Engineer: The target is a Dabb family protein from Enterobacterales: MRYIQEYCNTATYFLSYLGRIRFQEPCMIRHILLLKFTSDIKEQQLAAIKEAFIFIQHQIKGIFSVEWGNNISSENKNKGFTHAVTITFYDHKTLSNYLSHPAHNKLKELILDSVEDIIVFDYEVA

The starting nanobody, numbered sequentially along its chain, is: EVQLVESGGGLVQAGGSLRLSCVASGITSGLYLMAWYRQPPGNERDWVATIDEDVTAYADSVKGRFTVSRDNAKNTLYLQMNSLEPEDTATYYCWDLIRNIWGQGTLVTVSS

Here is the predicted structure of the unmutated complex.
């Protein structure tokens, strides 16, 4: 049996009996990276970058999941961004810790010469 | 200039053990963010284990049976494989993720 784990979608309310008192549970954060690689990138280099992103969840506390995917859209609207990394954090604090963590800095250094451009998009999971 | 050479593969009966070694040459700073992969006959390469500093991670199929470790004084990565099963039969590769360098592989055959 699954415990209620979708905090933002199941926010606890004390509104009905105690007026407008609201207790909001922490929202998970989706941290999305869209990656555009240099034109000379090779398949094994892509595999190395993928594994480095996946491994970071073992190095940094507060990561719920790491997902890696290639673009499968046929709409031709990806604008040269071919891969995505989605990192889900338990809350804003754990995202902040991630951004300053030495393992994150090492990851950025390792991929710098392979990545032409990155789009970063963060949002709270409702 | 950097090369990875695996060794320690061979034929072993189910329930047996092997220790694989991956020796890196041309490295002066030690081994960081290293992995073991395996390729079963006729299949794609599958992740086995990853190590960086003191942090390790394992595929579910090998947890509790395999242990990855390293000796940076010898620039050597190890994979201790215990309680081997026929499904562990594969060519095992070490991989330096930072330098994106693979070894040439060592064959492990587990007979029933």
């Amino acid at each position: 049996m699954r415990y209620i784990q979708e905090y933002c979608n199941t926010a606890t309310y004390f509104l009905s009996y105690l007026g407008r008192i609201r207790f909001q549970e922490p929202c998970m954060i989706r941290h999305i990276l869209l990656l555009k690689f240099t034109s000379d990138i090779k398949e094994q280099q892509l595999a190395a970058i993928k594994e480095a992103f996946i491994f970071i969840q073992h190095q940094i506390k507060g990561i719920f999941s790491v997902e890696w995917g290639n673009n499968i859209s046929s709409e031709n609207k990806n604008k040269g961004f071919t891969h995505a990394v989605t990192i889900t954090f338990y809350d804003h604090k754990t995202l902040s810790n991630y951004l300053s963590h030495p393992a994150h800095n090492k990851l950025k250094e390792l991929i710098l010469d392979s990545v032409e451009d990155i789009i970063v998009f963060d949002y709270e999971v409702a | 200039e950097v090369q990875l050479v695996e060794s320690g593969g061979g034929l072993v009966q189910a329930g047996g053990s092997l220790r694989l070694s991956c020796v890196a040459s041309g490295i002066t700073s030690g081994l960081y963010l290293m992995a073991w992969y395996r390729q079963p006959p006729g299949n794609e390469r599958d992740w086995v284990a990853t190590i960086d500093e003191d942090v390790t991670a394992y595929a579910d199929s090998v947890k509790g049976r395999f242990t990855v470790s390293r000796d940076n004084a010898k620039n050597t990565l190890y994979l201790q494989m215990n309680s081997l099963e026929p499904e562990d039969t594969a060519t095992y590769y070490c991989w330096d993720l930072i330098r994106n360098i693979w070894g040439q592989g060592t064959l492990v055959t587990v007979s029933s």

Analyst: Every structure and outcome here is a computational prediction, and none has been confirmed by experiment.

Engineer: The first round is D52P, in the binder's CDR2. What does it do?

Analyst: Asp52 has no contacts to assign, because the starting design cannot be placed reliably on the target. The mutation is computed to be unfavorable, so the start remains the running best. The variant's placement is also uncertain. Proline may constrain the loop awkwardly, but no contacts explain the result.

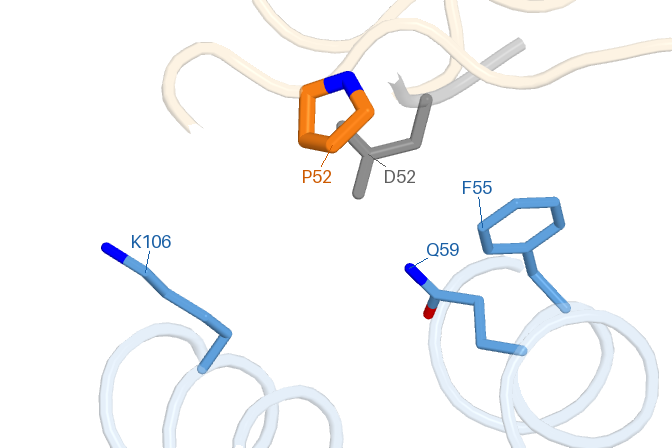
D52P with target Phe55, Gln59 and Lys106, showing the old side chain in gray, the new one in orange and target residues in blue. Here and below, any dashes link polar atoms that lie close in one sampled model; only those that persist from model to model count as bonds in the text.

Engineer: What about E53D, next door?

Analyst: Glu53 likewise has no dependable partner in the starting design. Shortening it is computed to be roughly neutral, and the mutation is not kept. Asp53 forms a salt bridge with target Lys106, but the pairing brings no evident gain, perhaps because both side chains offer the same charge.

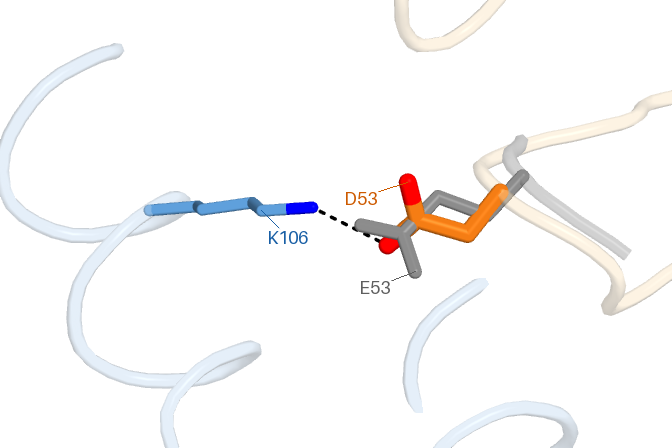
E53D beside target Lys106.

Engineer: How does W95I fare in CDR3?

Analyst: With the pose unsettled, the partners of Trp95 are unknown. Isoleucine is computed to be unfavorable, so tryptophan stays. The variant finds no clear binding position either, which leaves the value of a broad aromatic surface here as a guess.

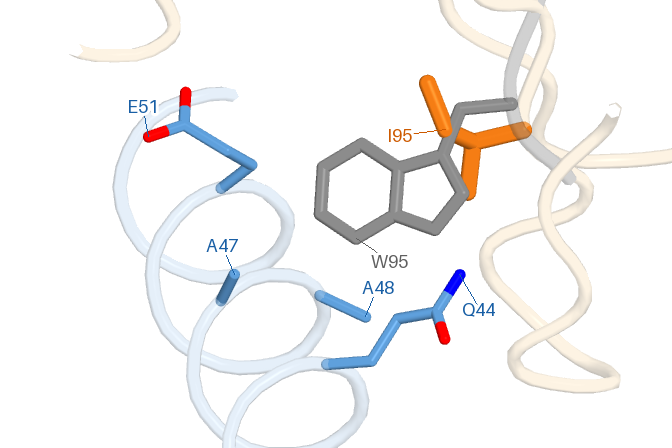
W95I with target Gln44, Ala47, Ala48 and Glu51.

Engineer: And N100Q, further along CDR3?

Analyst: Asn100 has no contacts that can be trusted. This mutation is computed to be favorable and gives a new running best. Gln100 rests against target Gln45. It keeps the amide and adds a methylene, so the extra reach may be what lets it meet that helix.

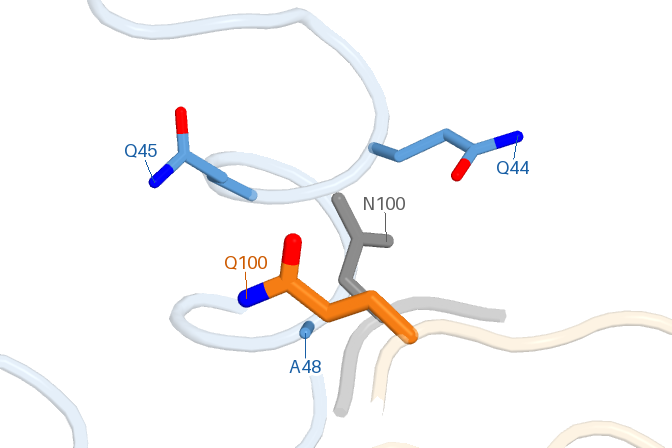
N100Q with target Gln44, Gln45 and Ala48.

Engineer: With Gln100 in place, what does L97D do?

Analyst: Leu97, in CDR3, lies against target Glu51. Aspartate is computed to be strongly unfavorable and is dropped. The binder no longer has a well-defined position. A likely reason is that a nonpolar contact gives way to a negative charge beside an acidic target residue.

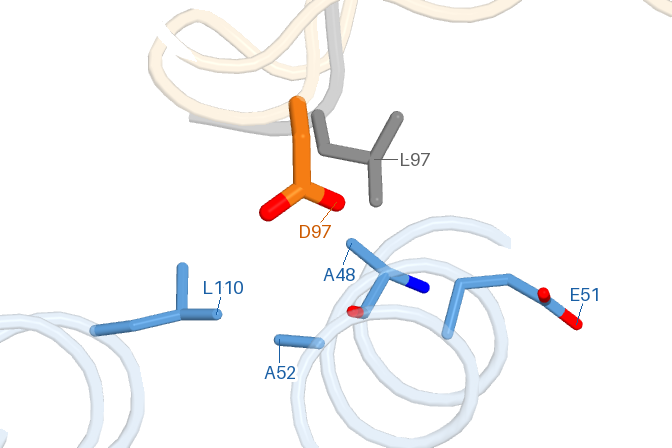
L97D laid onto the earlier design's pose, with target Ala48, Glu51, Ala52 and Leu110.

Engineer: What happens with I51L in CDR2?

Analyst: Ile51 only grazes target Phe55. The swap is computed to be highly unfavorable, so isoleucine remains. The leucine variant cannot be placed with confidence. So faint a contact hardly explains that, though the branching of isoleucine may help support the loop.

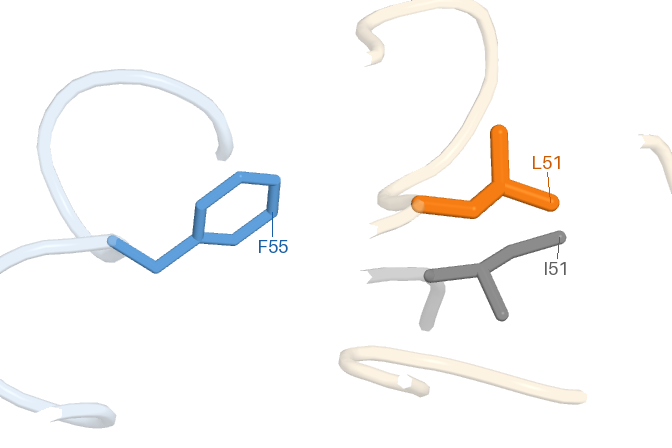
I51L near target Phe55.

Engineer: Back in CDR3, how does I98Y come out?

Analyst: Ile98 just brushes target Leu110. Tyrosine is computed to be strongly favorable and joins Gln100 in the running best. Tyr98 fits against target Ala52, Lys106 and Leu110 and hydrogen bonds to the backbone of Leu107. Elsewhere, binder Tyr32 gains a hydrogen bond to target Gln59, and binder Gln100 meets target Ala48, while binder Asp52 and Glu53 lose their salt bridges to Lys106. The ring probably fills space between the target's helices, and that fit seems to outweigh the lost charge pairs.

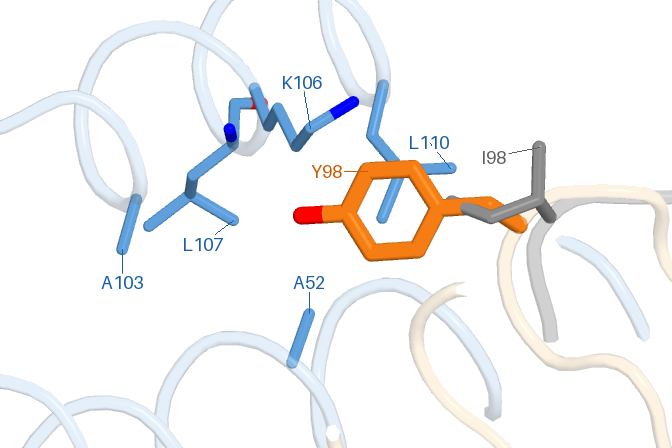
I98Y among target Ala52, Ala103, Lys106, Leu107 and Leu110.

Engineer: What does Y32P do in CDR1?

Analyst: Tyr32 hydrogen bonds to target Gln59 and leans on Lys106. Proline is computed to be very unfavorable and is not carried forward. Pro32 makes no lasting contact, and binder Tyr98 loses both its packing against target Ala52 and its bond to the Leu107 backbone. This suggests that Tyr32 also helps keep CDR3 seated.

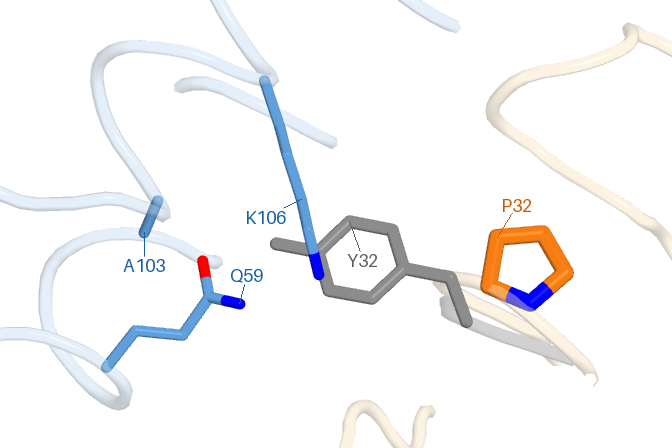
Y32P with target Gln59, Ala103 and Lys106.

Engineer: And D52Y, in CDR2?

Analyst: In the running best, Asp52 sits against target Phe55 and hydrogen bonds to Gln59. The mutation is computed to be unfavorable by a wide margin, so aspartate stays. No reliable pose emerges with Tyr52. The ring may be too bulky for a place that suits a short polar side chain.

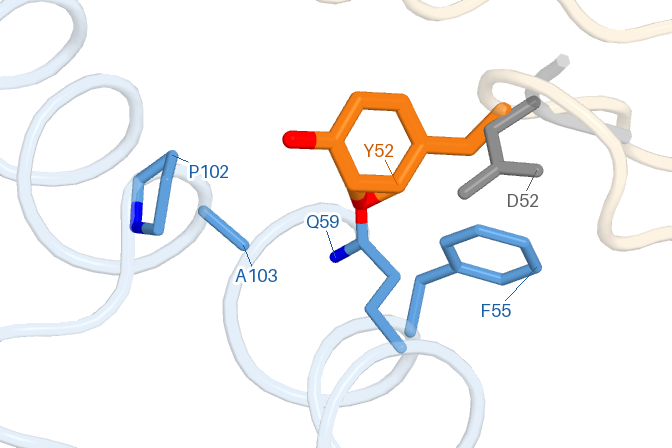
D52Y with target Phe55, Gln59, Pro102 and Ala103.

Engineer: How about V55L in the same loop?

Analyst: Binder Val55 nestles against target Phe55 and His58. Leucine is computed to be markedly unfavorable, leaving the running best unchanged. Leu55 only skims target Phe55, His58 and Gln59. Both side chains are hydrophobic, so shape is the probable issue, with compact valine fitting where the longer leucine cannot settle.

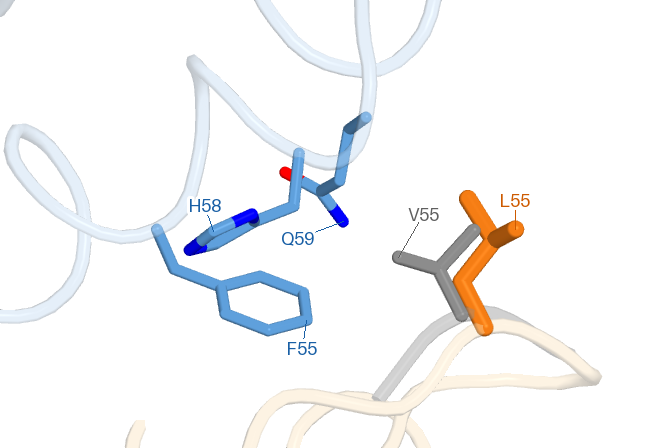
V55L beside target Phe55, His58 and Gln59.

Engineer: What is the result for Y32H?

Analyst: The tyrosine again starts with its bond to target Gln59 and its contact with Lys106. Histidine is computed to be strongly unfavorable, and Tyr32 is retained. His32 has no steady partner. Binder Leu33 gains packing against target Ala52, and binder Asp52 pairs with Lys106. However, binder Leu97 loses its packing against target Ala48, and Tyr98 loses its Ala52 contact and backbone bond to Leu107. A smaller aromatic ring apparently cannot replace the reach and hydroxyl of tyrosine.

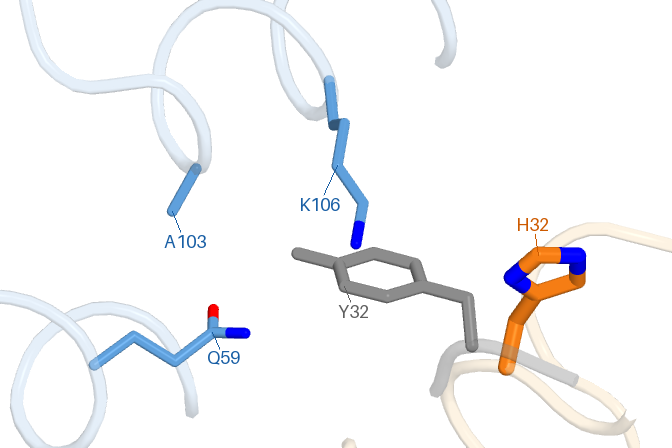
Y32H with target Gln59, Ala103 and Lys106.

Engineer: What follows from T56S in CDR2?

Analyst: Thr56 makes only glancing contact with target Phe55. Removing its methyl group is computed to be very unfavorable, so threonine stays. Ser56 touches Phe55 just as lightly. The Leu33 contact with target Ala52 and the Asp52 salt bridge to target Lys106 appear again, while binder Tyr32 loses its bond to Gln59 and Tyr98 its packing against Ala52 and Lys106. The local contact does not explain this; threonine may hold a loop shape on which the wider interface depends.

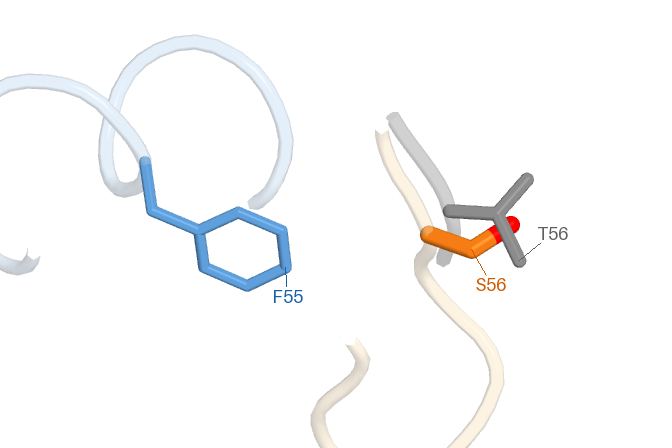
T56S near target Phe55.

Engineer: How does L97I compare with the running best?

Analyst: Leu97 now lies against target Ala48 and Glu51. Isoleucine is computed to be favorable, and it is carried forward with Tyr98 and Gln100. Ile97 keeps the same partners, and Tyr37 in the binder's framework gains a hydrogen bond to Glu51. Unlike aspartate, isoleucine preserves the nonpolar contact, and its different branching may let Tyr37 and Glu51 meet.

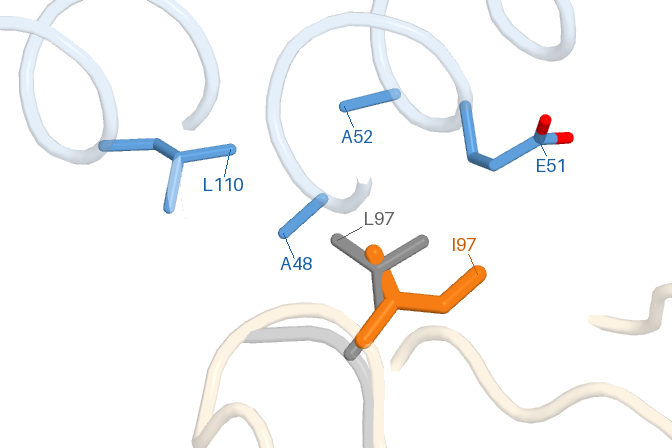
L97I with target Ala48, Glu51, Ala52 and Leu110.

Engineer: On that design, what does Y98G do?

Analyst: Tyr98 contacts target Ala52, Lys106, Leu107 and Leu110, and bonds to the Leu107 backbone. Glycine is computed to be heavily unfavorable and is set aside. Gly98 scarcely reaches Leu110, and binder Tyr32 loses its bond to target Gln59. Removing the ring presumably leaves a gap and may loosen the loop.

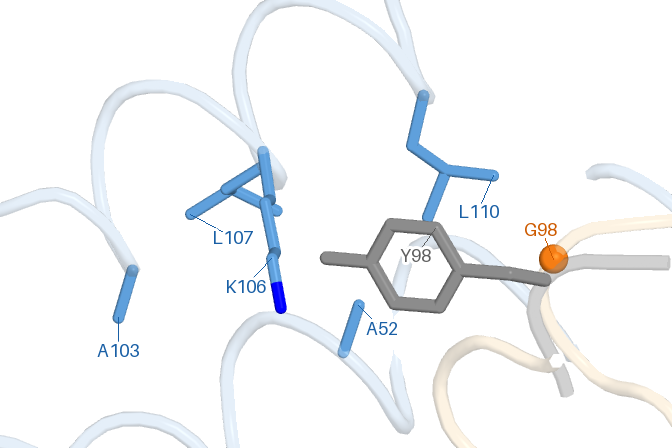
Y98G among target Ala52, Ala103, Lys106, Leu107 and Leu110.

Engineer: And Y98E at the same position?

Analyst: It replaces the same ring, with the same packing and backbone bond. This mutation is computed to be strongly unfavorable too, so Tyr98 remains. Glu98 has only a marginal contact with target Leu110 and shows no salt bridge to Lys106. A carboxylate is probably a poor match for this largely nonpolar patch.

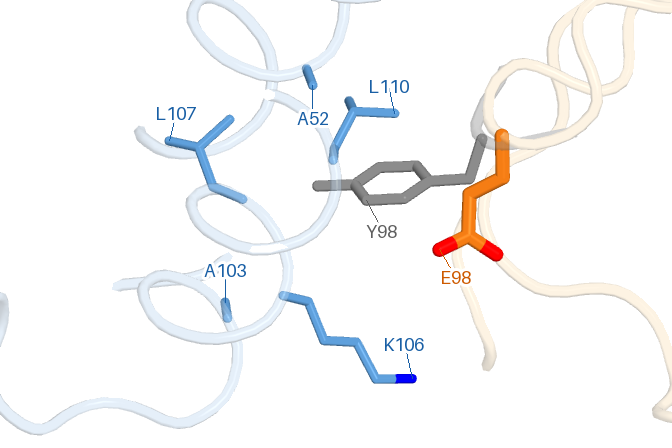
Y98E among target Ala52, Ala103, Lys106, Leu107 and Leu110.

Engineer: What about D52E in CDR2?

Analyst: Asp52 still rests on target Phe55 and bonds to Gln59. Lengthening it is computed to be highly unfavorable, and the running best stands. Glu52 keeps the Gln59 bond and adds a salt bridge to target Lys106, but gives up the Phe55 packing. Binder Tyr32 also loses its bond to Gln59, and Tyr98 its contact with target Ala52. Together with the proline and tyrosine results, this suggests that the size and geometry of aspartate matter, beyond its charge.

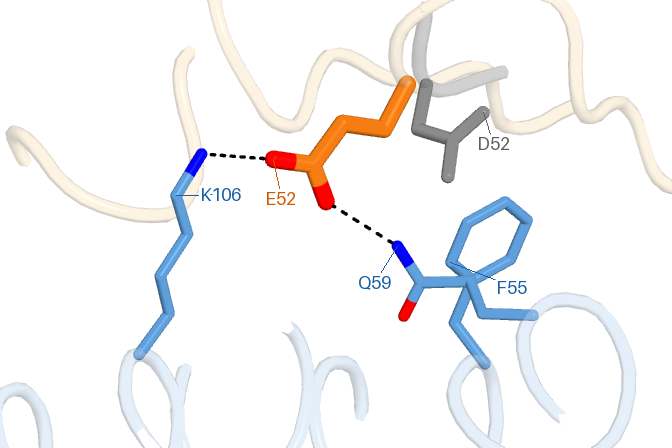
D52E with target Phe55, Gln59 and Lys106.

Engineer: Which design ranks best overall?

Analyst: The one carrying L97I, I98Y and N100Q. It is computed to be far more favorable than the start and has a confidently predicted interface. Its sequence is: EVQLVESGGGLVQAGGSLRLSCVASGITSGLYLMAWYRQPPGNERDWVATIDEDVTAYADSVKGRFTVSRDNAKNTLYLQMNSLEPEDTATYYCWDIYRQIWGQGTLVTVSS

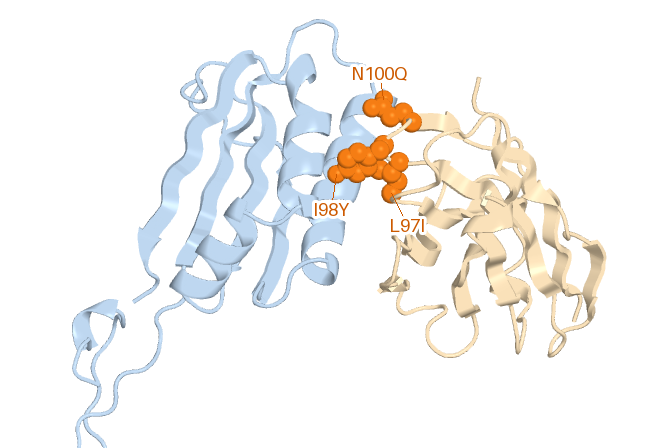
The whole final complex, with the target in pale blue, the binder in pale orange and the side chains changed by L97I, I98Y and N100Q as orange spheres.

Engineer: So what does this target want from a binder?

Analyst: The predictions favor close packing against its helices, supported by well-placed hydrogen bonds. In CDR3, that means tyrosine at 98, spanning target Ala52 and the stretch from Lys106 to Leu110, and a branched nonpolar residue at 97, preferably isoleucine, against Ala48 and Glu51. Binder Trp95 covers target Ala47, Ala48 and Glu51, while Gln100 reaches target Gln44, Gln45 and Ala48. Framework Tyr37 adds its bond to Glu51.

The other focus is target Phe55, surrounded by binder Leu33, Thr50, Asp52, Val55 and Ala57, the last two also meeting target His58. Short side chains are favored at binder positions 52 and 55, and tyrosine at 32, with Asp52 and Tyr32 both bonding to target Gln59. Leu33, Tyr37, Thr50 and Ala57 are never varied, so their roles rest on the modelled contacts alone.

The predictions disfavor acids at 97 or 98, loss of the tyrosine at 32 or 98, proline at 52, and extra bulk at 52 or 55. Even conservative mutations of Ile51 and Thr56 are costly, although those residues hardly meet the target. A salt bridge to target Lys106 appears to be a poor trade whenever it comes at the expense of the contacts made by Tyr32 and Tyr98.